# Reading a minibinder interface on a DUF6573 family protein

An arginine sits on a loop of the target, a DUF6573 family protein from Actinomycetes, offering a charged tip, a long packable stem and an accessible backbone. Facing it is a 64-residue minibinder with two helices. All structures and outcomes here are computed, and none has experimental confirmation.

Target sequence: MTDERDPMRELFGEVIHTYTRAQALADGSLIDVTETAAEAGFRLPVAVTRTVWLRYCEWPEELGTGQSTEGRLWDVLWLAVWAARTAAEPSARITYTLGVVPVDDPEGDPVDVRLWAAITGEGAGGAPVVTIGAPEDW

Starting binder: RRRRREEFREFLEEFYRLMEAFEEEFEREFPESGTSGEERRRAREEFRERFLAALFLYAVMNPD

Predicted complex (target, then binder):
Amino acid sequence: MTDERDPMRELFGEVIHTYTRAQALADGSLIDVTETAAEAGFRLPVAVTRTVWLRYCEWPEELGTGQSTEGRLWDVLWLAVWAARTAAEPSARITYTLGVVPVDDPEGDPVDVRLWAAITGEGAGGAPVVTIGAPEDW
Amino acid sequence: RRRRREEFREFLEEFYRLMEAFEEEFEREFPESGTSGEERRRAREEFRERFLAALFLYAVMNPD
């Protein structure tokens, strides 16, 4: 049943079944970063998408150069807090710019990438949670 | 820091209290008997968006 040419799935993806946050956390599409997010100032659960995690957070130790997964994750989270605090109007979804050294160019200069952070009621029982992702994850 | 779980719990309690108040206000402003289904749906989306926007700001503004 994995026919890529299924027109119902392509046109009405959510018509079949809703893909839950719990499922995304379980299959690794979202990575729970709540502990670090609390240190950065978030007062609710936070997850980043696998895209953000692999590209902008994870730093293999063998690459060296003084970076770390924890430090890169901190930048992702703190800049989201800063963007939310400084937005001209409150919004359930914000976008912000992250300066980051790409994993595939570890000796290069930081590049600017666009991220979003959104609060939704996708937590257990409708509880509020935050997700941070890249534009292609929206 | 050692109170992070208690702060999350208190935040969630306030969230549910505020959500309940918003739902009550919504029903007062857009009663089922006096509002079309499309109008109610659009109004509910606006209420939810405003509520979530305020909550996001509250969630990152640490008063203490």

Initially, binder helix 1 lies against target Arg43, Leu44 and Pro128, while helix 2 sets Phe56 among target Ala84, Ala92, Ile94, Ala117 and Ile119. Mutations always refer to the binder, and each variant is built on and compared with the best design so far.

## Helix 2 and the arginine loop

Problem: What does enlarging three helix 2 residues with p.Ala53Leu/p.Leu57Phe/p.Ala59Met do?

Solution: The variant ranks worse, and the starting design stays. Binder Ala53 rested on target Pro90 and Ser91, Ala59 nestled against target Arg43 and Leu44, and Leu57 only grazed the surface. No reliable pose emerges afterward, so crowding is just a plausible explanation.

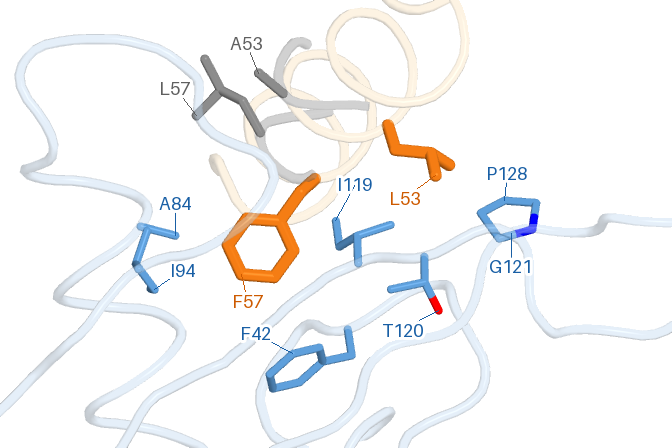
Mutations p.Leu57Phe and p.Ala53Leu are shown with target residues including Ala84 and Ile119, with old side chains gray, new ones orange and the target blue. Throughout, dashed lines are the polar contacts of just the one model drawn; the text follows the consensus of the predictions, so the two can differ.

Problem: How does p.Glu7Leu/p.Tyr58Leu, one leucine in each helix, compare?

Solution: It ranks far better, and both mutations carry forward. Binder Leu58 keeps the backbone hydrogen bond to target Arg43 without the tyrosine's packing, and Leu7 brushes that arginine where glutamate had no steady contact. Binder Glu14 gains a salt bridge to Arg43, while Phe8 and Phe11 reach target Ala38 and Pro128, respectively. Helix 1 may seat better, though neither mutation can take sole credit.

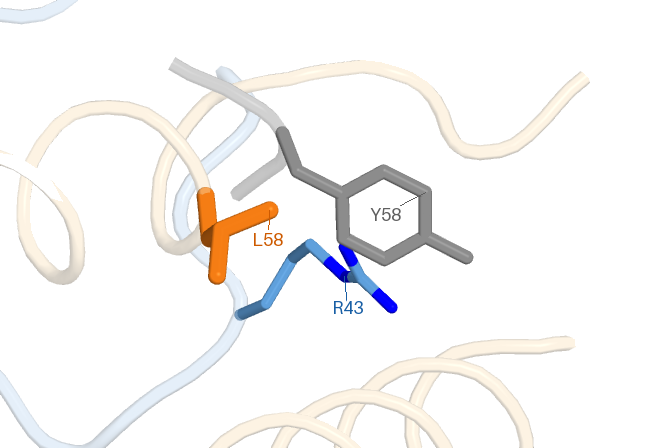
Mutation p.Tyr58Leu is shown with target Arg43.

Problem: What follows from p.Arg4Gly/p.Glu14Arg/p.Leu58Phe?

Solution: This combination is predicted to diminish binding sharply and is dropped. Binder Gly4 gives up packing on target Ala38, and Arg14 replaces the salt bridge partner of target Arg43 with a like charge, a probable cost. Binder Phe58 retains the backbone hydrogen bond.

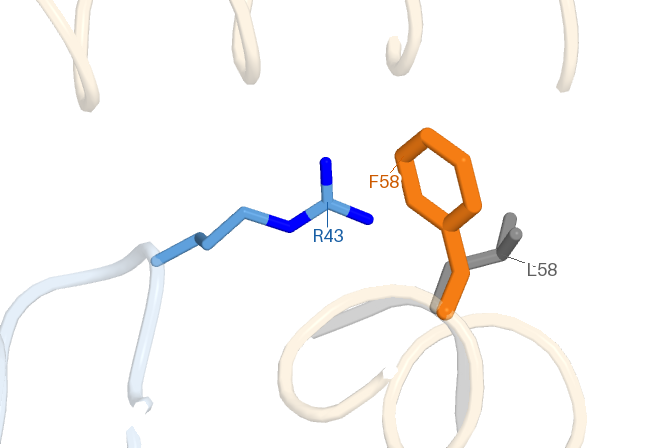
Mutation p.Leu58Phe is shown with target Arg43.

Problem: Where does p.Phe15Glu/p.Leu58Trp/p.Asn62Tyr land?

Solution: It ranks far worse. Binder position 15 exchanges target Pro128 for Met8, Trp58 packs against target Arg43, and loop residue 62 shifts its faint contact from target Arg85 to Arg43. Binder Phe8 loses target Thr34, Ala38 and Arg43, suggesting that helix 1 is unsettled.

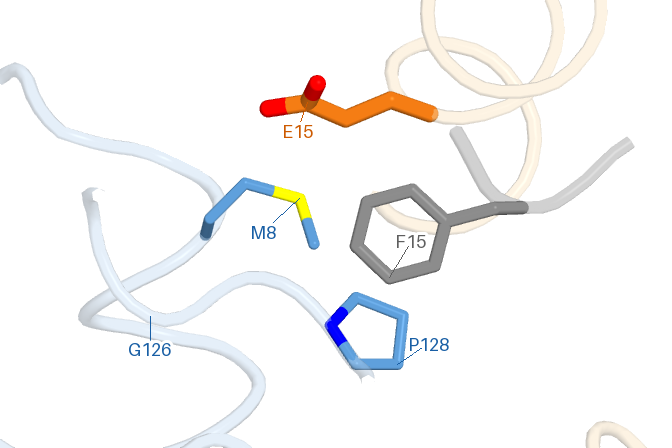
Mutation p.Phe15Glu is shown with target Met8, Gly126 and Pro128.

Problem: What is the effect of p.Arg4His/p.Ala53Ser?

Solution: The pair is predicted to diminish binding. Binder His4 adds target Glu39 to its Ala38 contact, and Ser53 keeps its packing while hydrogen bonding to the backbone of target Ala92. Binder Phe51 loses target Leu11, but the contacts give no clear reason for the decline.

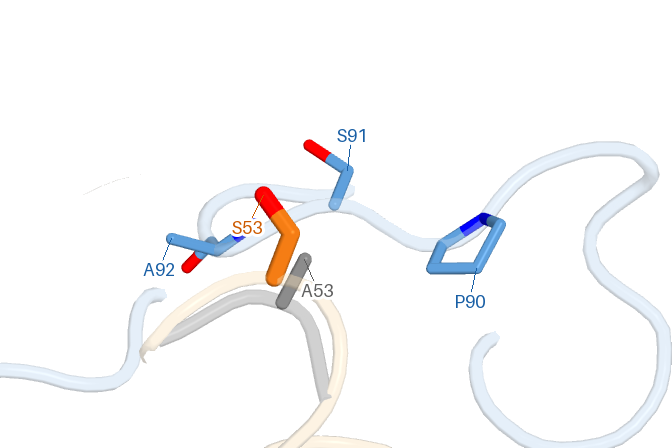
Mutation p.Ala53Ser is shown with target Pro90, Ser91 and Ala92.

## The nonpolar faces of both helices

Problem: How does the design respond to p.Phe11Asn/p.Arg48Phe/p.Leu52Ser?

Solution: It ranks far worse, with no dependable pose. Binder Phe11 had covered target Arg43, Leu44 and Pro128, Arg48 lay on target Phe12, and Leu52 met target Ala92 and Ile119. Small polar residues at 11 and 52 probably suit these nonpolar surfaces poorly.

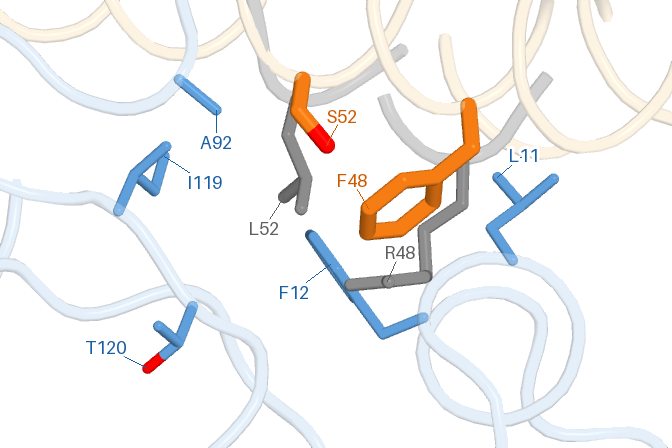
Mutations p.Arg48Phe and p.Leu52Ser are shown with target Leu11, Phe12, Ala92 and Ile119.

Problem: What happens with p.Glu14Asn/p.Arg44Glu/p.Leu58Phe?

Solution: The mutations are predicted to diminish binding greatly, and the pose becomes uncertain. Binder Asn14 lacks the charge that paired with target Arg43. Binder Arg44 had skimmed target Glu10, which glutamate might repel, and Phe58 adds bulk beside target Arg43. Their shares cannot be separated.

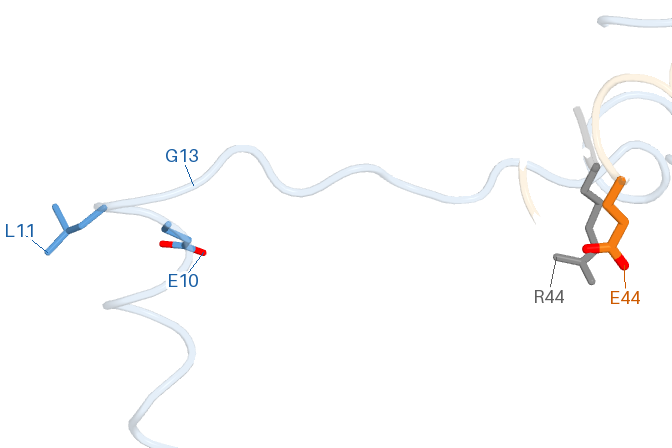
Mutation p.Arg44Glu is shown with target Glu10, Leu11 and Gly13.

Problem: How does p.Phe11Leu/p.Glu23Ala fare in helix 1?

Solution: Its rank is far worse. Binder Ala23 removes a like-charge encounter with target Glu10, which ought to help. However, Leu11 on the binder retains target Arg43 and Leu44 without reaching Pro128, and binder Phe8 loses target Ala38. Spanning this patch may require an aromatic ring.

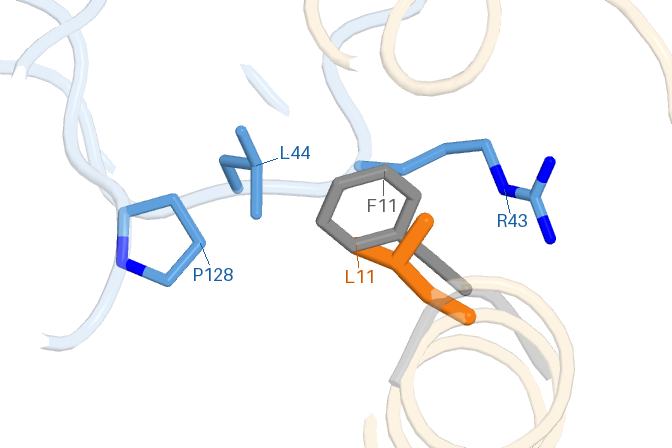
Mutation p.Phe11Leu is shown with target Arg43, Leu44 and Pro128.

Problem: What comes of p.Phe8Leu/p.Glu14Arg/p.Phe56Leu?

Solution: The variant ranks far worse and cannot be placed with confidence. Binder Phe8 had spanned target Thr34, Ala38, Arg43 and Leu44, while Phe56 filled the pocket around target Ile94, Ile119 and Val130. Leucines may underfill both sites, although the charge reversal beside target Arg43 could also be responsible.

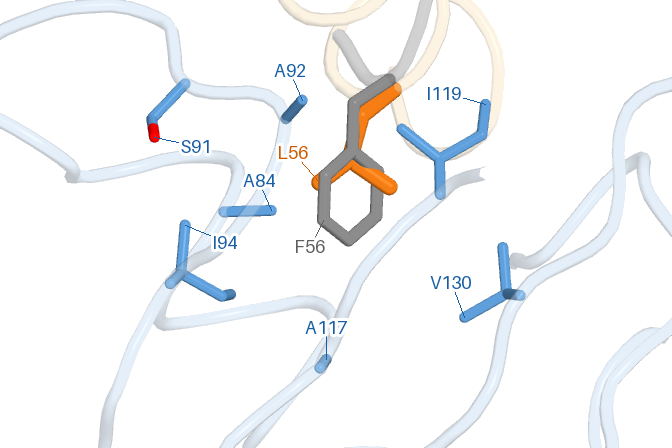
Mutation p.Phe56Leu is shown with target Ala84, Ile94, Ile119 and Val130.

Problem: How does p.Arg48Tyr/p.Ala53Gly/p.Leu57Met affect helix 2?

Solution: It is predicted to diminish binding. Binder Tyr48 adds target Met8 to its Phe12 contact, and Met57 settles onto target Pro90, but Gly53 hardly reaches target Pro90 and Ser91. Losing alanine's methyl group may cost both packing and helix stability.

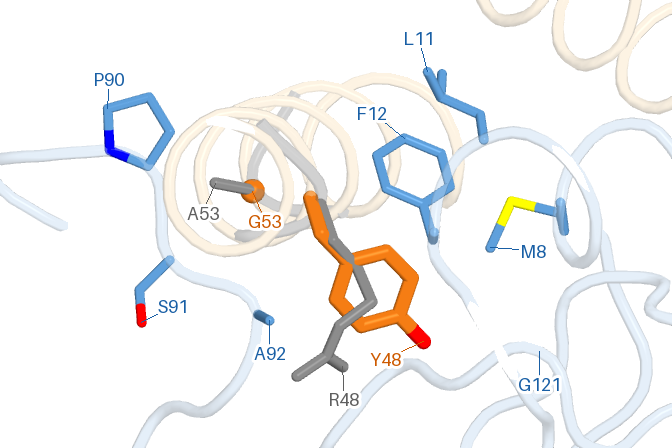
Mutations p.Arg48Tyr and p.Ala53Gly are shown with target Met8, Phe12, Pro90 and Ser91.

Problem: What should we expect from p.Leu7Tyr/p.Phe8Glu/p.Phe56Pro?

Solution: This variant ranks far worse and yields no trustworthy pose. Binder Leu7 had only brushed target Arg43, so suspicion falls on the two extensively packed phenylalanines. Glu8 brings charge to a largely nonpolar patch, while Pro56 removes the pocket's ring and may kink helix 2.

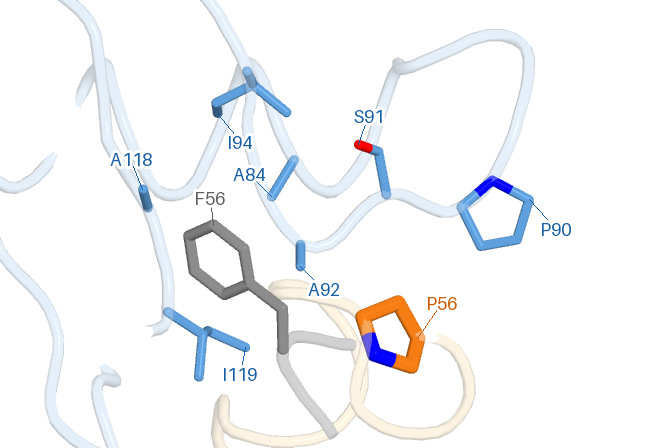
Mutation p.Phe56Pro is shown with target Ala84, Ala92, Ile94 and Ile119.

Problem: Which way does p.Phe11Glu/p.Leu52Ile move the design?

Solution: It is predicted to diminish binding substantially. Binder Glu11 forms a salt bridge with target Arg43 but abandons Leu44 and Pro128. Binder Ile52 keeps target Ala92 and trades Ile119 for Leu11 and Phe12. The new charge pair apparently cannot repay the lost packing.

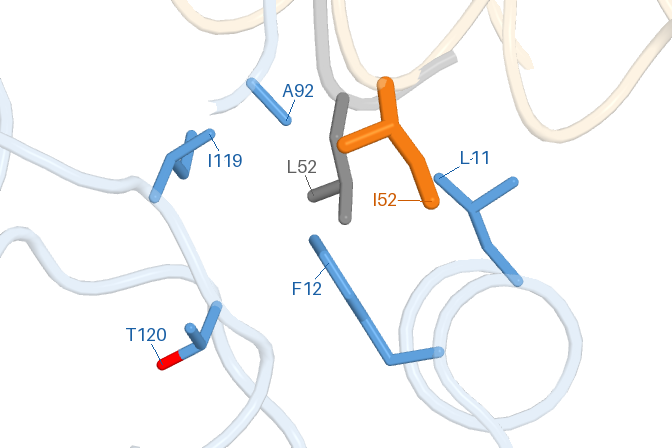
Mutation p.Leu52Ile is shown with target Leu11, Phe12, Ala92 and Ile119.

## The edges of the interface

Problem: What results from p.Phe11Tyr/p.Leu55Ala/p.Val60Thr?

Solution: The trio is predicted to boost binding, and all three mutations carry forward. Binder Tyr11 preserves the ring's contacts with target Arg43, Leu44 and Pro128. Thr60, shaped like valine, keeps target Phe42 and Val81 and the backbone hydrogen bond to Arg85. Ala55 withdraws from target Pro128 and mostly from Ile119, while binder Leu12 reaches Pro128 and Met61 gains a backbone hydrogen bond to target Arg43. The smaller residue 55 may allow closer seating, but no mutation is isolated.

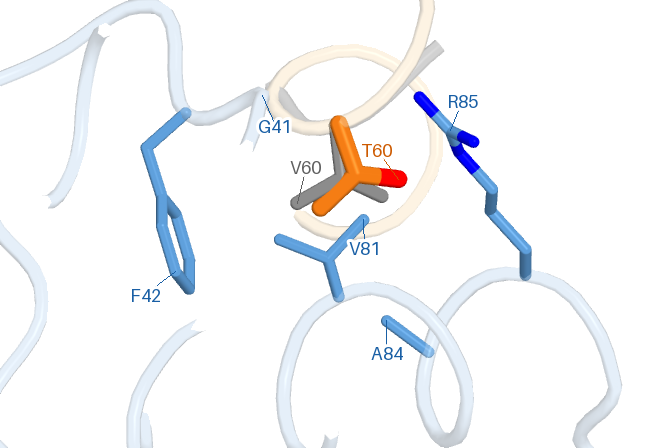
Mutation p.Val60Thr is shown with target Phe42, Val81 and Arg85.

Problem: What difference does p.Ser33Val/p.Leu52Ala make?

Solution: The ranking is about level, and the pair is not kept. Binder loop position 33 has no steady target contact in either form. Ala52 leaves target Ala92 and Ile119 for Leu11 and Phe12, suggesting that leucine is dispensable here.

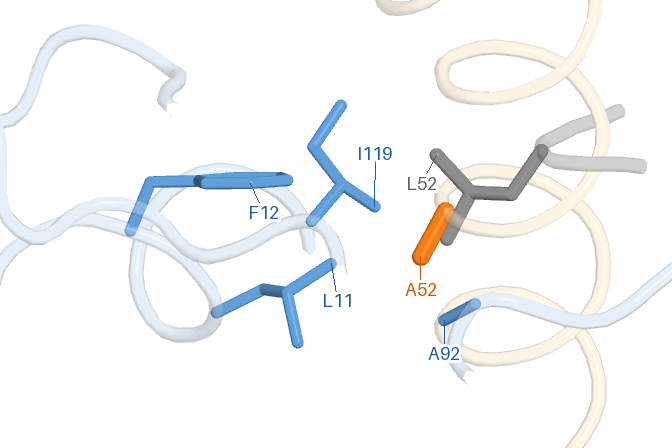
Mutation p.Leu52Ala is shown with target Leu11, Phe12, Ala92 and Ile119.

Problem: And how does p.Ser33Val/p.Leu57Lys perform?

Solution: Predicted binding is essentially unchanged, so the best design so far stays. Binder Val33 again makes no steady contact. Lys57 turns a glancing touch into a hydrogen bond with the backbone of target Arg85, perhaps offset by binder Met61 and Pro63 losing target Arg43.

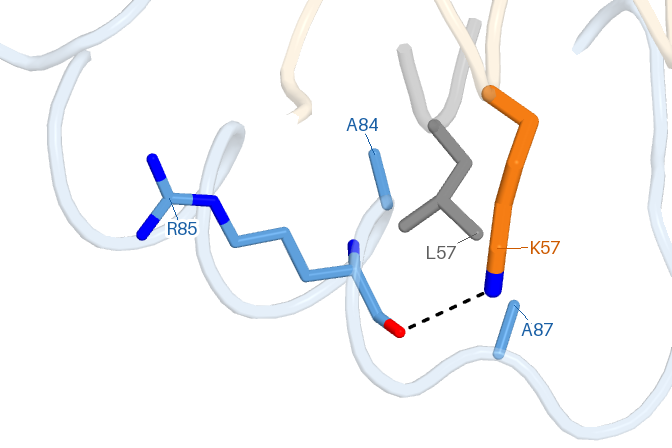
Mutation p.Leu57Lys is shown with target Ala84, Arg85 and Ala87.

Problem: What does p.Leu12Ala/p.Tyr16His/p.Leu52Ile bring?

Solution: It ranks far worse, leaving the pose unresolved. Binder Leu12 had rested on target Pro128, Tyr16 skimmed target Gly125 to Ala127, and Leu52 met target Ala92 and Ile119. Thinner packing at Pro128 may matter, as may isoleucine's branching within helix 2.

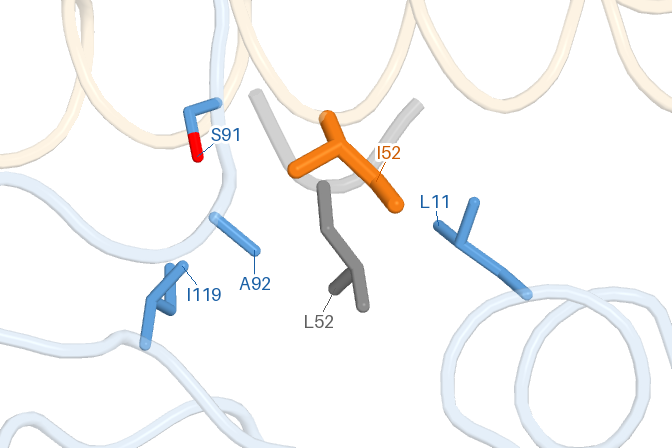
Mutation p.Leu52Ile is shown with target Leu11, Ser91, Ala92 and Ile119.

Problem: How does p.Glu10Leu/p.Glu14Ala in helix 1 compare?

Solution: The pair is predicted to diminish binding steeply. Both binder glutamates formed salt bridges with target Arg43, and neither replacement holds a steady contact. Binder Leu7 also loses its backbone hydrogen bond to Arg43, and Tyr11 loses target Leu44. The acids probably help position the whole helix.

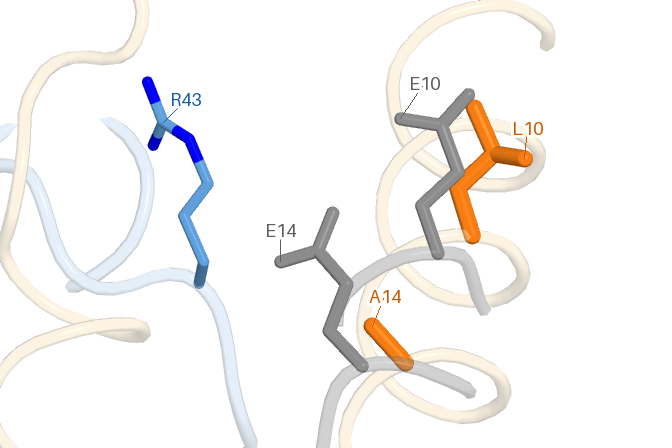
Mutations p.Glu10Leu and p.Glu14Ala are shown with target Arg43.

## What this target wants

The best design overall carries p.Glu7Leu/p.Phe11Tyr/p.Leu55Ala/p.Tyr58Leu/p.Val60Thr. It ranks far better than the start, with a confidently predicted interface.

Final binder: RRRRRELFREYLEEFYRLMEAFEEEFEREFPESGTSGEERRRAREEFRERFLAAAFLLATMNPD

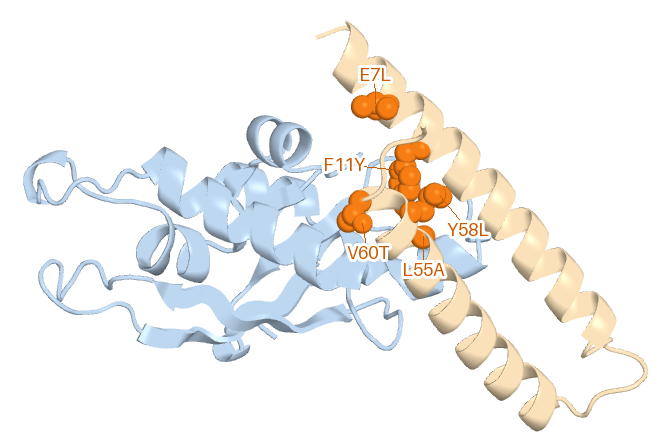
The final complex shows the target in pale blue, the binder in pale orange and side chains that differ from the start as orange spheres.

The predictions favor surrounding target Arg43 with acidic side chains at binder positions 10 and 14, and with backbone hydrogen bonds from Leu7, Ala59 and Met61. They favor aromatic packing alongside: binder Phe8 against target Thr34, Ala38 and Leu44, and phenylalanine or tyrosine at 11 reaching across to target Pro128, which binder Leu12 and Phe15 also cover. On helix 2, they favor Phe56 in the pocket at target Ile94 and Ile119, alanine at 53 and 59, leucine at 58, and valine or threonine at 60. Binder positions 33, 52, 55 and 57 appear to allow some freedom.

Because every variant combines mutations, these preferences are inferences. They argue against removing or reversing the charge at binder position 14, placing an aromatic ring at 58, or surrendering the rings at 8, 11, 15 and 56, even in exchange for a new salt bridge.